# Designing a minibinder for a bacterial UPF0033 domain-containing protein

The target is a bacterial UPF0033 domain-containing protein, or one domain of it: MSSDRIVDARGLSCPQPVLMTRRALEESGDLPLTVLVSTVTSRENVIRFGTSKGLKVSFEETPEGDFRVTFSR

The starting design is an 85-residue minibinder: SMTLRDLVRKVLAALAVAEKLDDEDKVMDVFEYMHKQVMIHFAQNGTGDPGAQRIHSLVAEGVNADSLRKKKAAVKKAKRYAKQL

Here is the predicted structure of the unmutated complex.
């Protein structure tokens, strides 16, 4: 499995990005996991969710104005 | 078709279950169930009902709460507001 575990939650309304992230982590514990979101609110909620699970979390803004949130151990 | 009254009834029953749980993931399962009920209501009726919008916001708050304590607080808050609908 390459480093391409991606959850694409762009354009989805709260709380779907967190629910999709939860499902991805339940399906596999493999990291890193990247979650794509469209808003600062979704970014913060996904970050908070990952932190609550004990994961290291970083993010970056894409050229299109979306966010990539990355989870690692 | 799931009316607002049907949605409120399903949500109140689910919140009663969540009040008795002491496991964050099990409480999250209940919030996910309630979110599904809101989405069914929206699919059948549109998103314009203020009561359904309020339930949606309360459920989202519970999903995003990042501890058992905060999720249980969200359960109590959602119960209070849903009873007024």
């Amino acid at each position: 499995m390459s480093s391409d575990r991606i959850v694409d939650a762009r354009g989805l309304s709260c709380p779907q990005p967190v629910l999709m992230t939860r499902r991805a982590l339940e399906e596999s514990g493999d990291l890193p996991l990247t979650v794509l979101v469209s808003t600062v609110t979704s970014r913060e909620n996904v970050i908070r969710f990952g932190t609550s699970k004990g994961l290291k979390v970083s993010f970056e803004e894409t050229p299109e104005g979306d966010f990539r949130v990355t989870f690692s151990r | 078709s799931m009316t607002l009254r049907d949605l409120v009834r399903k949500v109140l029953a689910a919140l009663a279950v969540a009040e008795k749980l002491d496991d964050e993931d099990k409480v999250m399962d209940v919030f996910e169930y309630m979110h599904k009920q809101v989405m069914i209501h929206f699919a059948q009726n549109g998103t314009g009902d203020p009561g359904a919008q309020r339930i949606h916001s309360l459920v989202a708050e519970g999903v995003n709460a990042d501890s058992l304590r905060k999720k249980k607080a969200a359960v109590k808050k959602a119960k209070r507001y849903a009873k007024q609908l």

The site on the target is mostly helical. Cys14 and Pro15, in a loop, join Val18 and Leu19 in a nonpolar patch. Arg22, Arg23, Arg48 and Lys53 supply positive charge, and Gln16, Glu26, Asn45, Phe49 and Ser52 complete the surface.

The binder meets this site with helix 2, which carries Asp25, Met28, Asp29, Glu32 and His35, and helix 3, which carries His56, Ala60, Val63 and Asn64. Its Asp66 follows in a loop.

All structures and outcomes here are computed predictions, untested by experiment. Each variant is made from the best design so far, called the reference, and compared with it.

## The binder's two contact helices

Problem: What happens when M28R and H35W put a positive charge and a larger ring into helix 2?

Solution: Predicted binding is greatly reduced. In the reference, Met28 rests against target Arg22, and His35 against target Pro15, Gln16 and Leu19. The variant has no reliable placement. Charge repulsion and crowding are both plausible, but the two replacements cannot be judged separately.

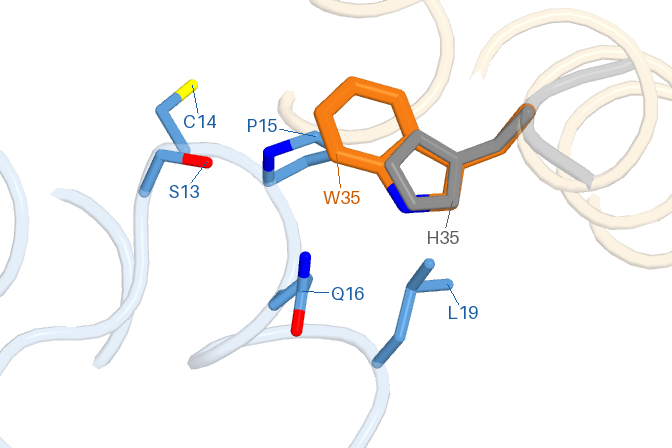
H35W is overlaid on the reference pose near target Pro15, Gln16 and Leu19, with the old side chain gray, the new one orange and target residues blue. These views use one predicted model apiece and draw its polar contacts as dashes; some don't hold up in repeat predictions, and the text doesn't count them.

Problem: How does a negative charge fare in helix 2, with M28D alone?

Solution: This replacement is expected to reduce affinity sharply, and the binder's position becomes uncertain. Aspartate might seem a natural partner for target Arg22, but it probably lacks the length and nonpolar surface that let methionine lie against that arginine.

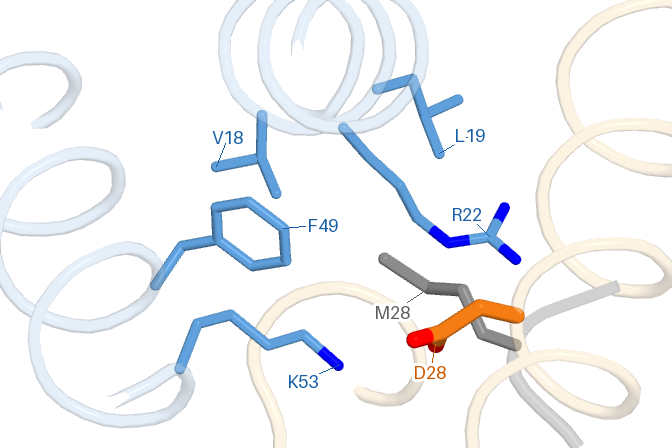
M28D is shown with target Val18, Leu19, Arg22, Phe49 and Lys53.

Problem: What does V63E, an acidic replacement in helix 3, do?

Solution: The modelled interaction gets much weaker. Binder Val63 nestles among target Pro15, Val18 and Leu19, while the glutamate variant yields no dependable complex. Burying a charge in this nonpolar patch would probably strip away its water without offering a partner.

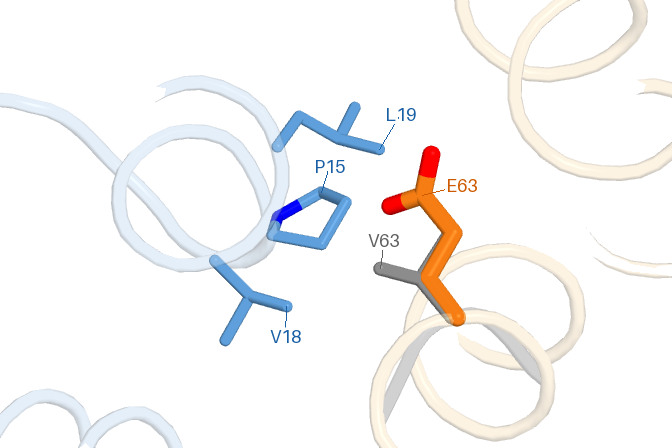
V63E is overlaid on the reference pose beside target Pro15, Val18 and Leu19.

## Around target Asn45 and Arg22

Problem: What follows from N64D, which turns an amide in helix 3 into an acid?

Solution: Predicted binding is improved, and this variant becomes the reference. Binder Asn64 simply touches target Asn45; Asp64 keeps that contact and adds a hydrogen bond to it. The gain may outweigh the loss of the hydrogen bond from binder His56 to the backbone of target Cys14.

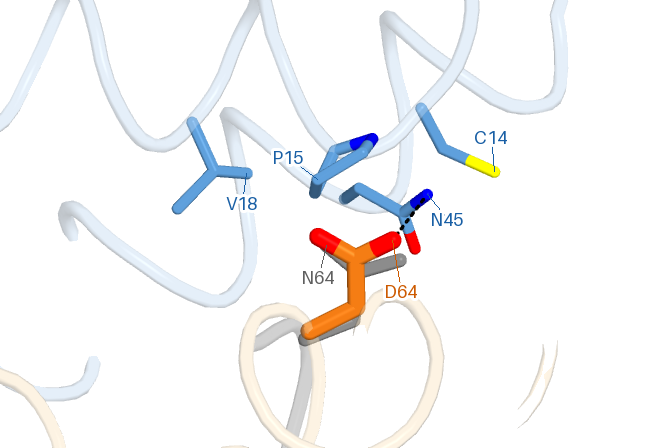
N64D is shown with target Cys14, Pro15, Val18 and Asn45.

Problem: How does helix 2 respond to M28Q together with D29R?

Solution: The variant is expected to be a far weaker binder, and its placement is unresolved. In the reference, Met28 touches target Arg22 and Asp29 forms a salt bridge with it. An arginine at 29 could turn attraction into repulsion, although the glutamine may also contribute.

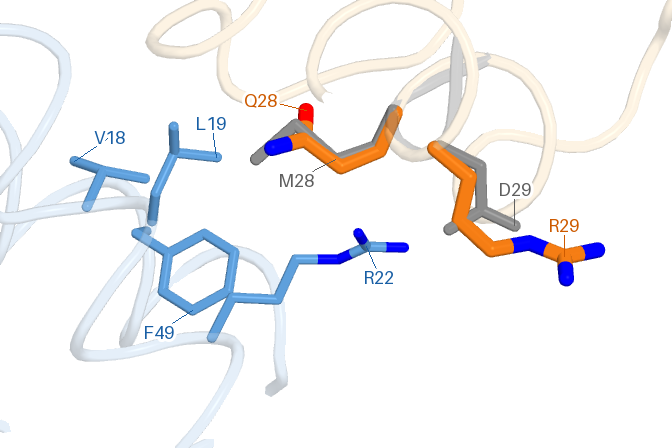
M28Q and D29R are overlaid on the reference pose near target Val18, Leu19, Arg22 and Phe49.

Problem: What if D64S puts a small, neutral side chain in helix 3?

Solution: Predicted binding is essentially unchanged, so the reference keeps Asp64. Serine gives up the contacts with target Asn45 and makes a backbone hydrogen bond with target Arg48. One interaction may offset the other, suggesting that position 64 does not require a charge.

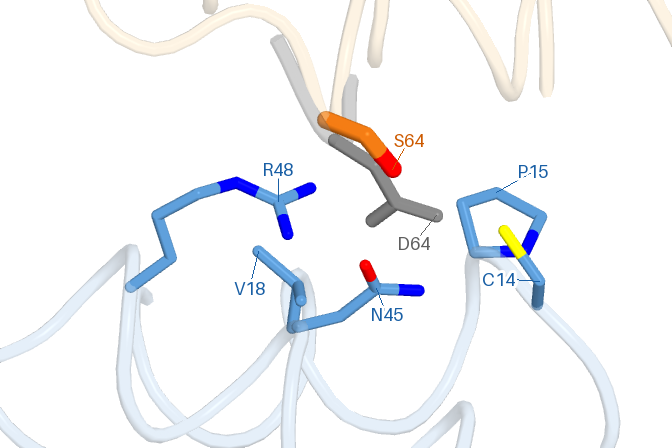
D64S is shown with target Cys14, Val18, Asn45 and Arg48.

Problem: What does an aromatic ring in helix 2, from M28F, do to the interface?

Solution: The modelled interaction gets weaker. Phenylalanine keeps methionine's contact with target Arg22 and also reaches target Val18 and Leu19, but binder Glu32 loses its salt bridge to Arg22. The extra packing apparently fails to repay that loss.

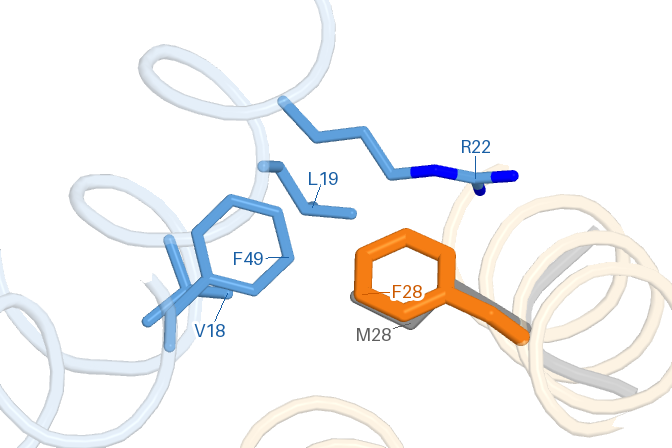
M28F is shown with target Val18, Leu19, Arg22 and Phe49.

## The target's nonpolar patch and its borders

Problem: How does V63K, a positive charge in helix 3, compare with the reference?

Solution: It is expected to reduce affinity greatly. Valine fits against target Pro15, Val18 and Leu19, whereas lysine leaves no trustworthy arrangement to inspect. Since both charges fare badly here, the likely requirement is a compact nonpolar side chain.

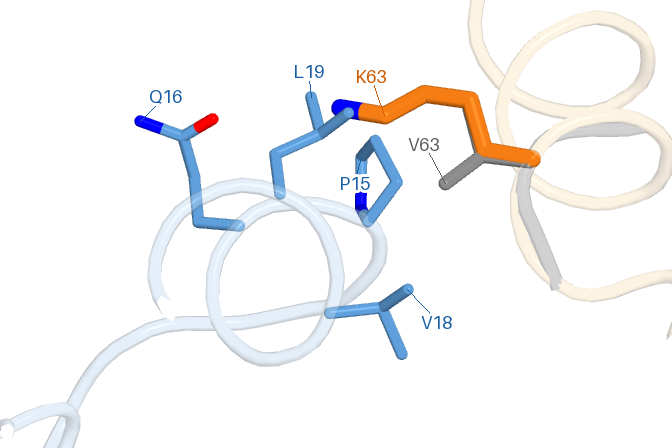
V63K is overlaid on the reference pose beside target Pro15, Gln16, Val18 and Leu19.

Problem: What comes of D29L, which exchanges an acid in helix 2 for a similarly shaped hydrocarbon?

Solution: Predicted binding is severely reduced, with no settled position on the target. Binder Asp29 sits near the like charge of target Glu26 but pairs with target Arg22. Leucine can neither repel nor pair, so the salt bridge seems to matter much more than the repulsion.

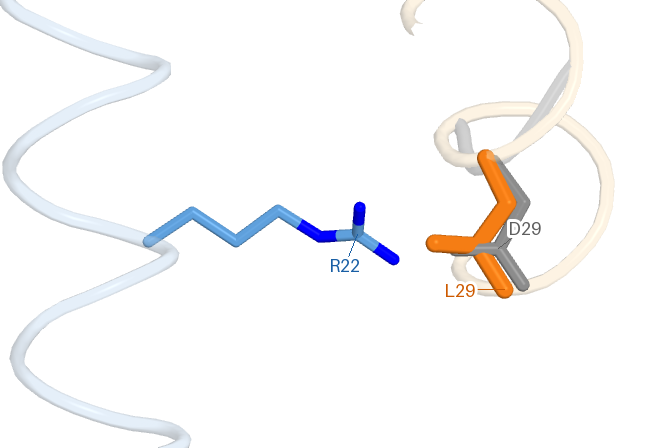
D29L is overlaid on the reference pose next to target Arg22.

Problem: What about D64M, which gives helix 3 a flexible nonpolar side chain?

Solution: This replacement is expected to enhance affinity, and it enters the reference. Methionine loses aspartate's hydrogen bond to target Asn45, yet still lies against that residue and now reaches target Cys14. Nonpolar contact appears to serve this position better than the hydrogen bond.

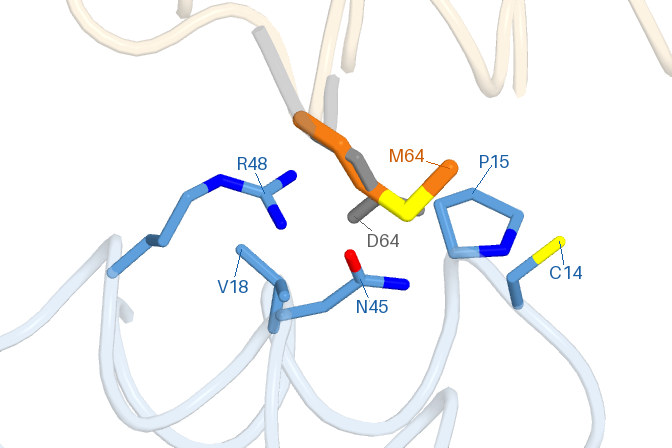
D64M is shown with target Cys14, Pro15, Val18 and Asn45.

Problem: With Met64 in the binder, how does M28F fare?

Solution: Predicted binding is about the same, and Met28 stays. Where methionine touches target Arg22, the ring now touches target Leu19, Arg22 and Phe49. This time binder Glu32 loses no salt bridge, which may explain why the same replacement behaves differently in this background.

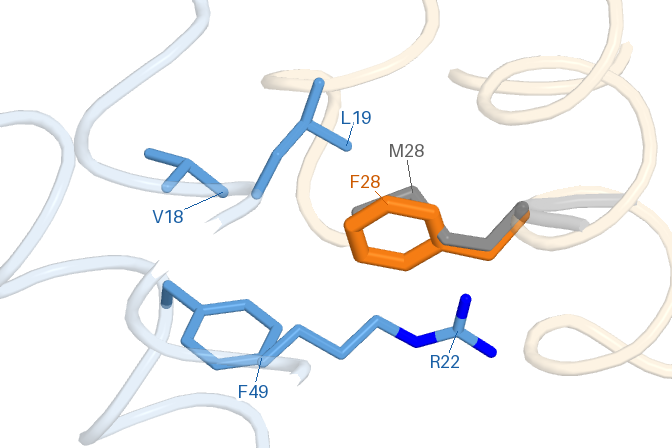
M28F appears among target Val18, Leu19, Arg22 and Phe49.

## The target's basic side chains

Problem: What happens when D25L and E32V make two acidic positions in helix 2 nonpolar?

Solution: The variant is expected to be a much weaker binder, and no convincing complex emerges. In the reference, Asp25 has a salt bridge with target Lys53 and a backbone hydrogen bond with target Arg22. Binder Glu32 lies on target Leu19 and pairs with target Arg22 and Arg23. Lost charge pairing is a likely cause, though each replacement's share is unknown.

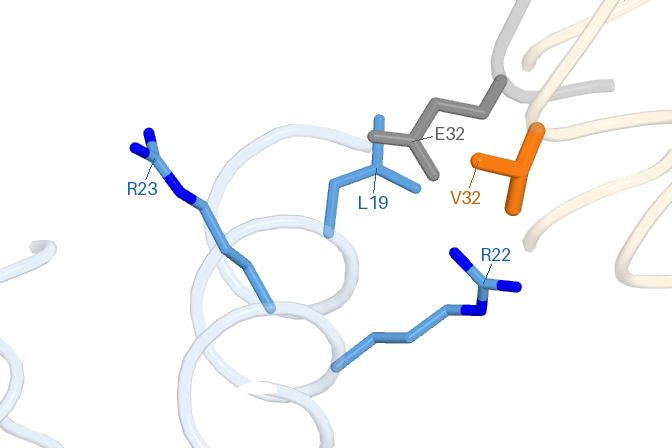
E32V is shown with target Leu19, Arg22 and Arg23.

Problem: What if two acids become polar amides, with D25Q in helix 2 and D66Q in the loop?

Solution: The modelled interaction gets weaker. Binder Gln25 keeps the backbone hydrogen bond with target Arg22 and adds a hydrogen bond to it, but the salt bridge to target Lys53 is gone. Binder Gln66 only touches target Arg48, with which Asp66 forms a salt bridge. Contact with target Val18 also passes from binder Val63 to Met64. The missing charges probably matter, but neither replacement is tested alone.

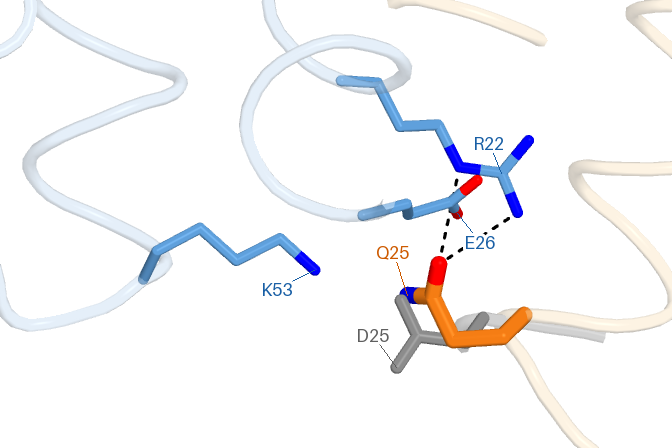
D25Q is shown with target Arg22, Glu26 and Lys53.

## Along binder helices 3 and 2

Problem: How do A60S and M64V, a turn apart in helix 3, act together?

Solution: Predicted binding is greatly improved, and both replacements join the reference. Binder Ser60 touches target Pro15, as alanine does. Binder Val64 keeps the contact with target Asn45 and trades target Cys14 for Val18, while binder Asp66 loses its salt bridge to target Arg48. A compact valine may fit the patch more snugly, but the credit belongs to the pair.

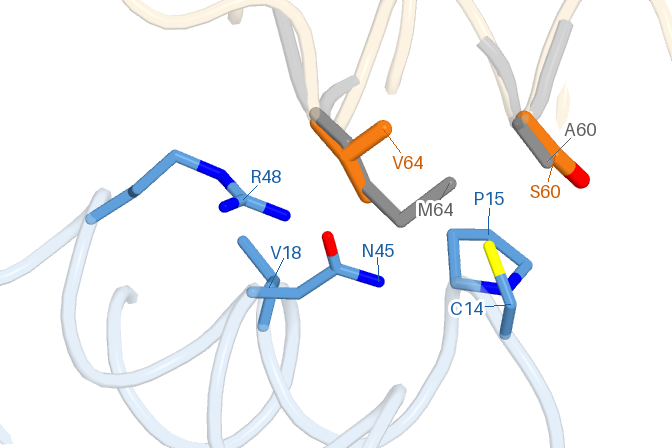
A60S and M64V are shown with target Cys14, Pro15, Val18, Asn45 and Arg48.

Problem: What is the effect of D29E, which lengthens an acid in helix 2?

Solution: It is expected to reduce affinity. Glutamate retains the salt bridge to target Arg22 and is no longer close to the like charge of target Glu26. The contacts therefore do not explain this result.

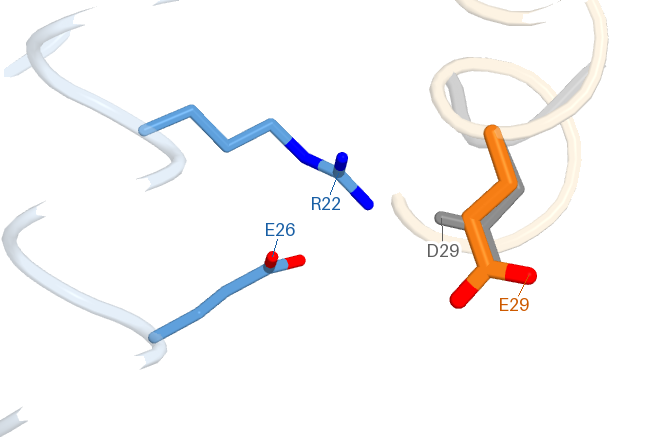
D29E is shown with target Arg22 and Glu26.

Problem: What does F42D, an acid in place of a ring further along helix 2, change?

Solution: Predicted binding is practically unchanged, and the reference keeps Phe42. Neither side chain makes lasting contact with the target. Binder Asp66 regains its salt bridge to target Arg48 without evident benefit, suggesting that this pairing is secondary.

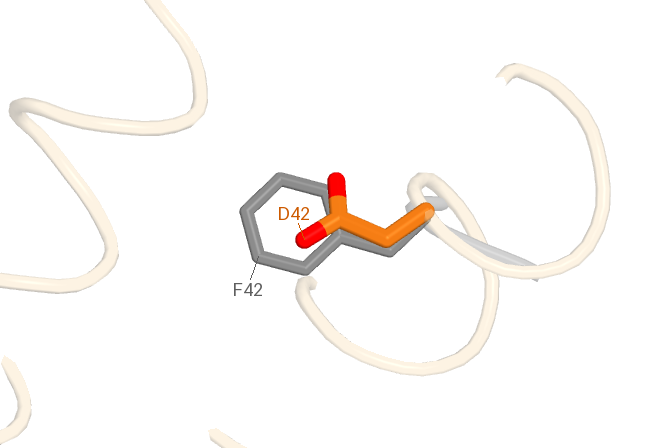
F42D is shown with no target residue near enough to draw.

Problem: What results from combining E32M in helix 2 with H56N in helix 3?

Solution: The modelled interaction gets far weaker. Binder Met32 lies against target Leu19 and Arg22 but cannot form glutamate's salt bridges to Arg22 and Arg23. Binder His56 only grazes target Cys14 and Pro15, and Asn56 has no consistent contact. Elsewhere, binder His35 gains a hydrogen bond to target Gln16, and binder Val64 reaches target Pro15. The lost salt bridges are a plausible cause, though a contribution from H56N cannot be excluded.

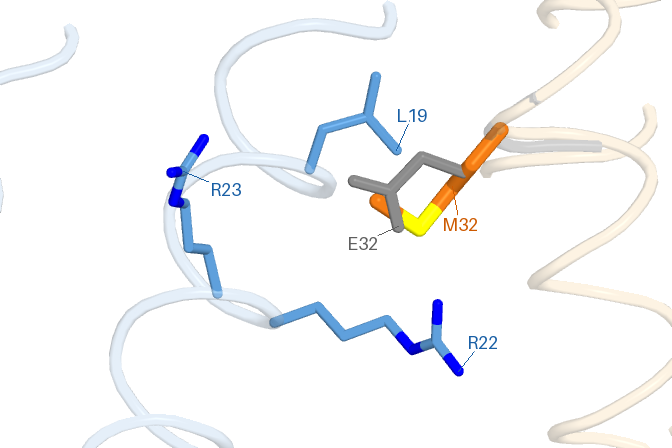
E32M is shown with target Leu19, Arg22 and Arg23.

## The whole interface

The best design overall differs from the start by A60S and N64V, and is expected to be a much stronger binder: SMTLRDLVRKVLAALAVAEKLDDEDKVMDVFEYMHKQVMIHFAQNGTGDPGAQRIHSLVSEGVVADSLRKKKAAVKKAKRYAKQL

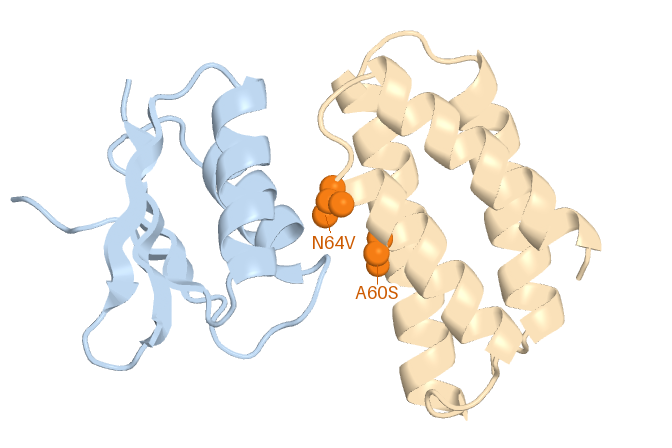
The final complex is shown with the target pale blue, the binder pale orange and the side chains from A60S and N64V as orange spheres.

The predictions favor an acidic face on binder helix 2, with Asp25, Asp29 and Glu32 meeting target Arg22, Arg23 and Lys53. Every variant that removes any of these charges has reduced predicted binding. Only position 29 is tested alone, and there aspartate is preferred even to glutamate. Among these acids, methionine suits position 28, where aspartate is strongly disfavored and phenylalanine is at best neutral.

Against the target's nonpolar patch, the predictions favor close packing. Binder His35 covers target Pro15 and Leu19, and binder Val63 sits among those residues and Val18. Position 64 accepts varied chemistry but does best as valine, in company with Ser60. The changes to avoid are a charge of either sign at 63, loss of the helix 2 acids, and extra packing that comes at the cost of a salt bridge to target Arg22.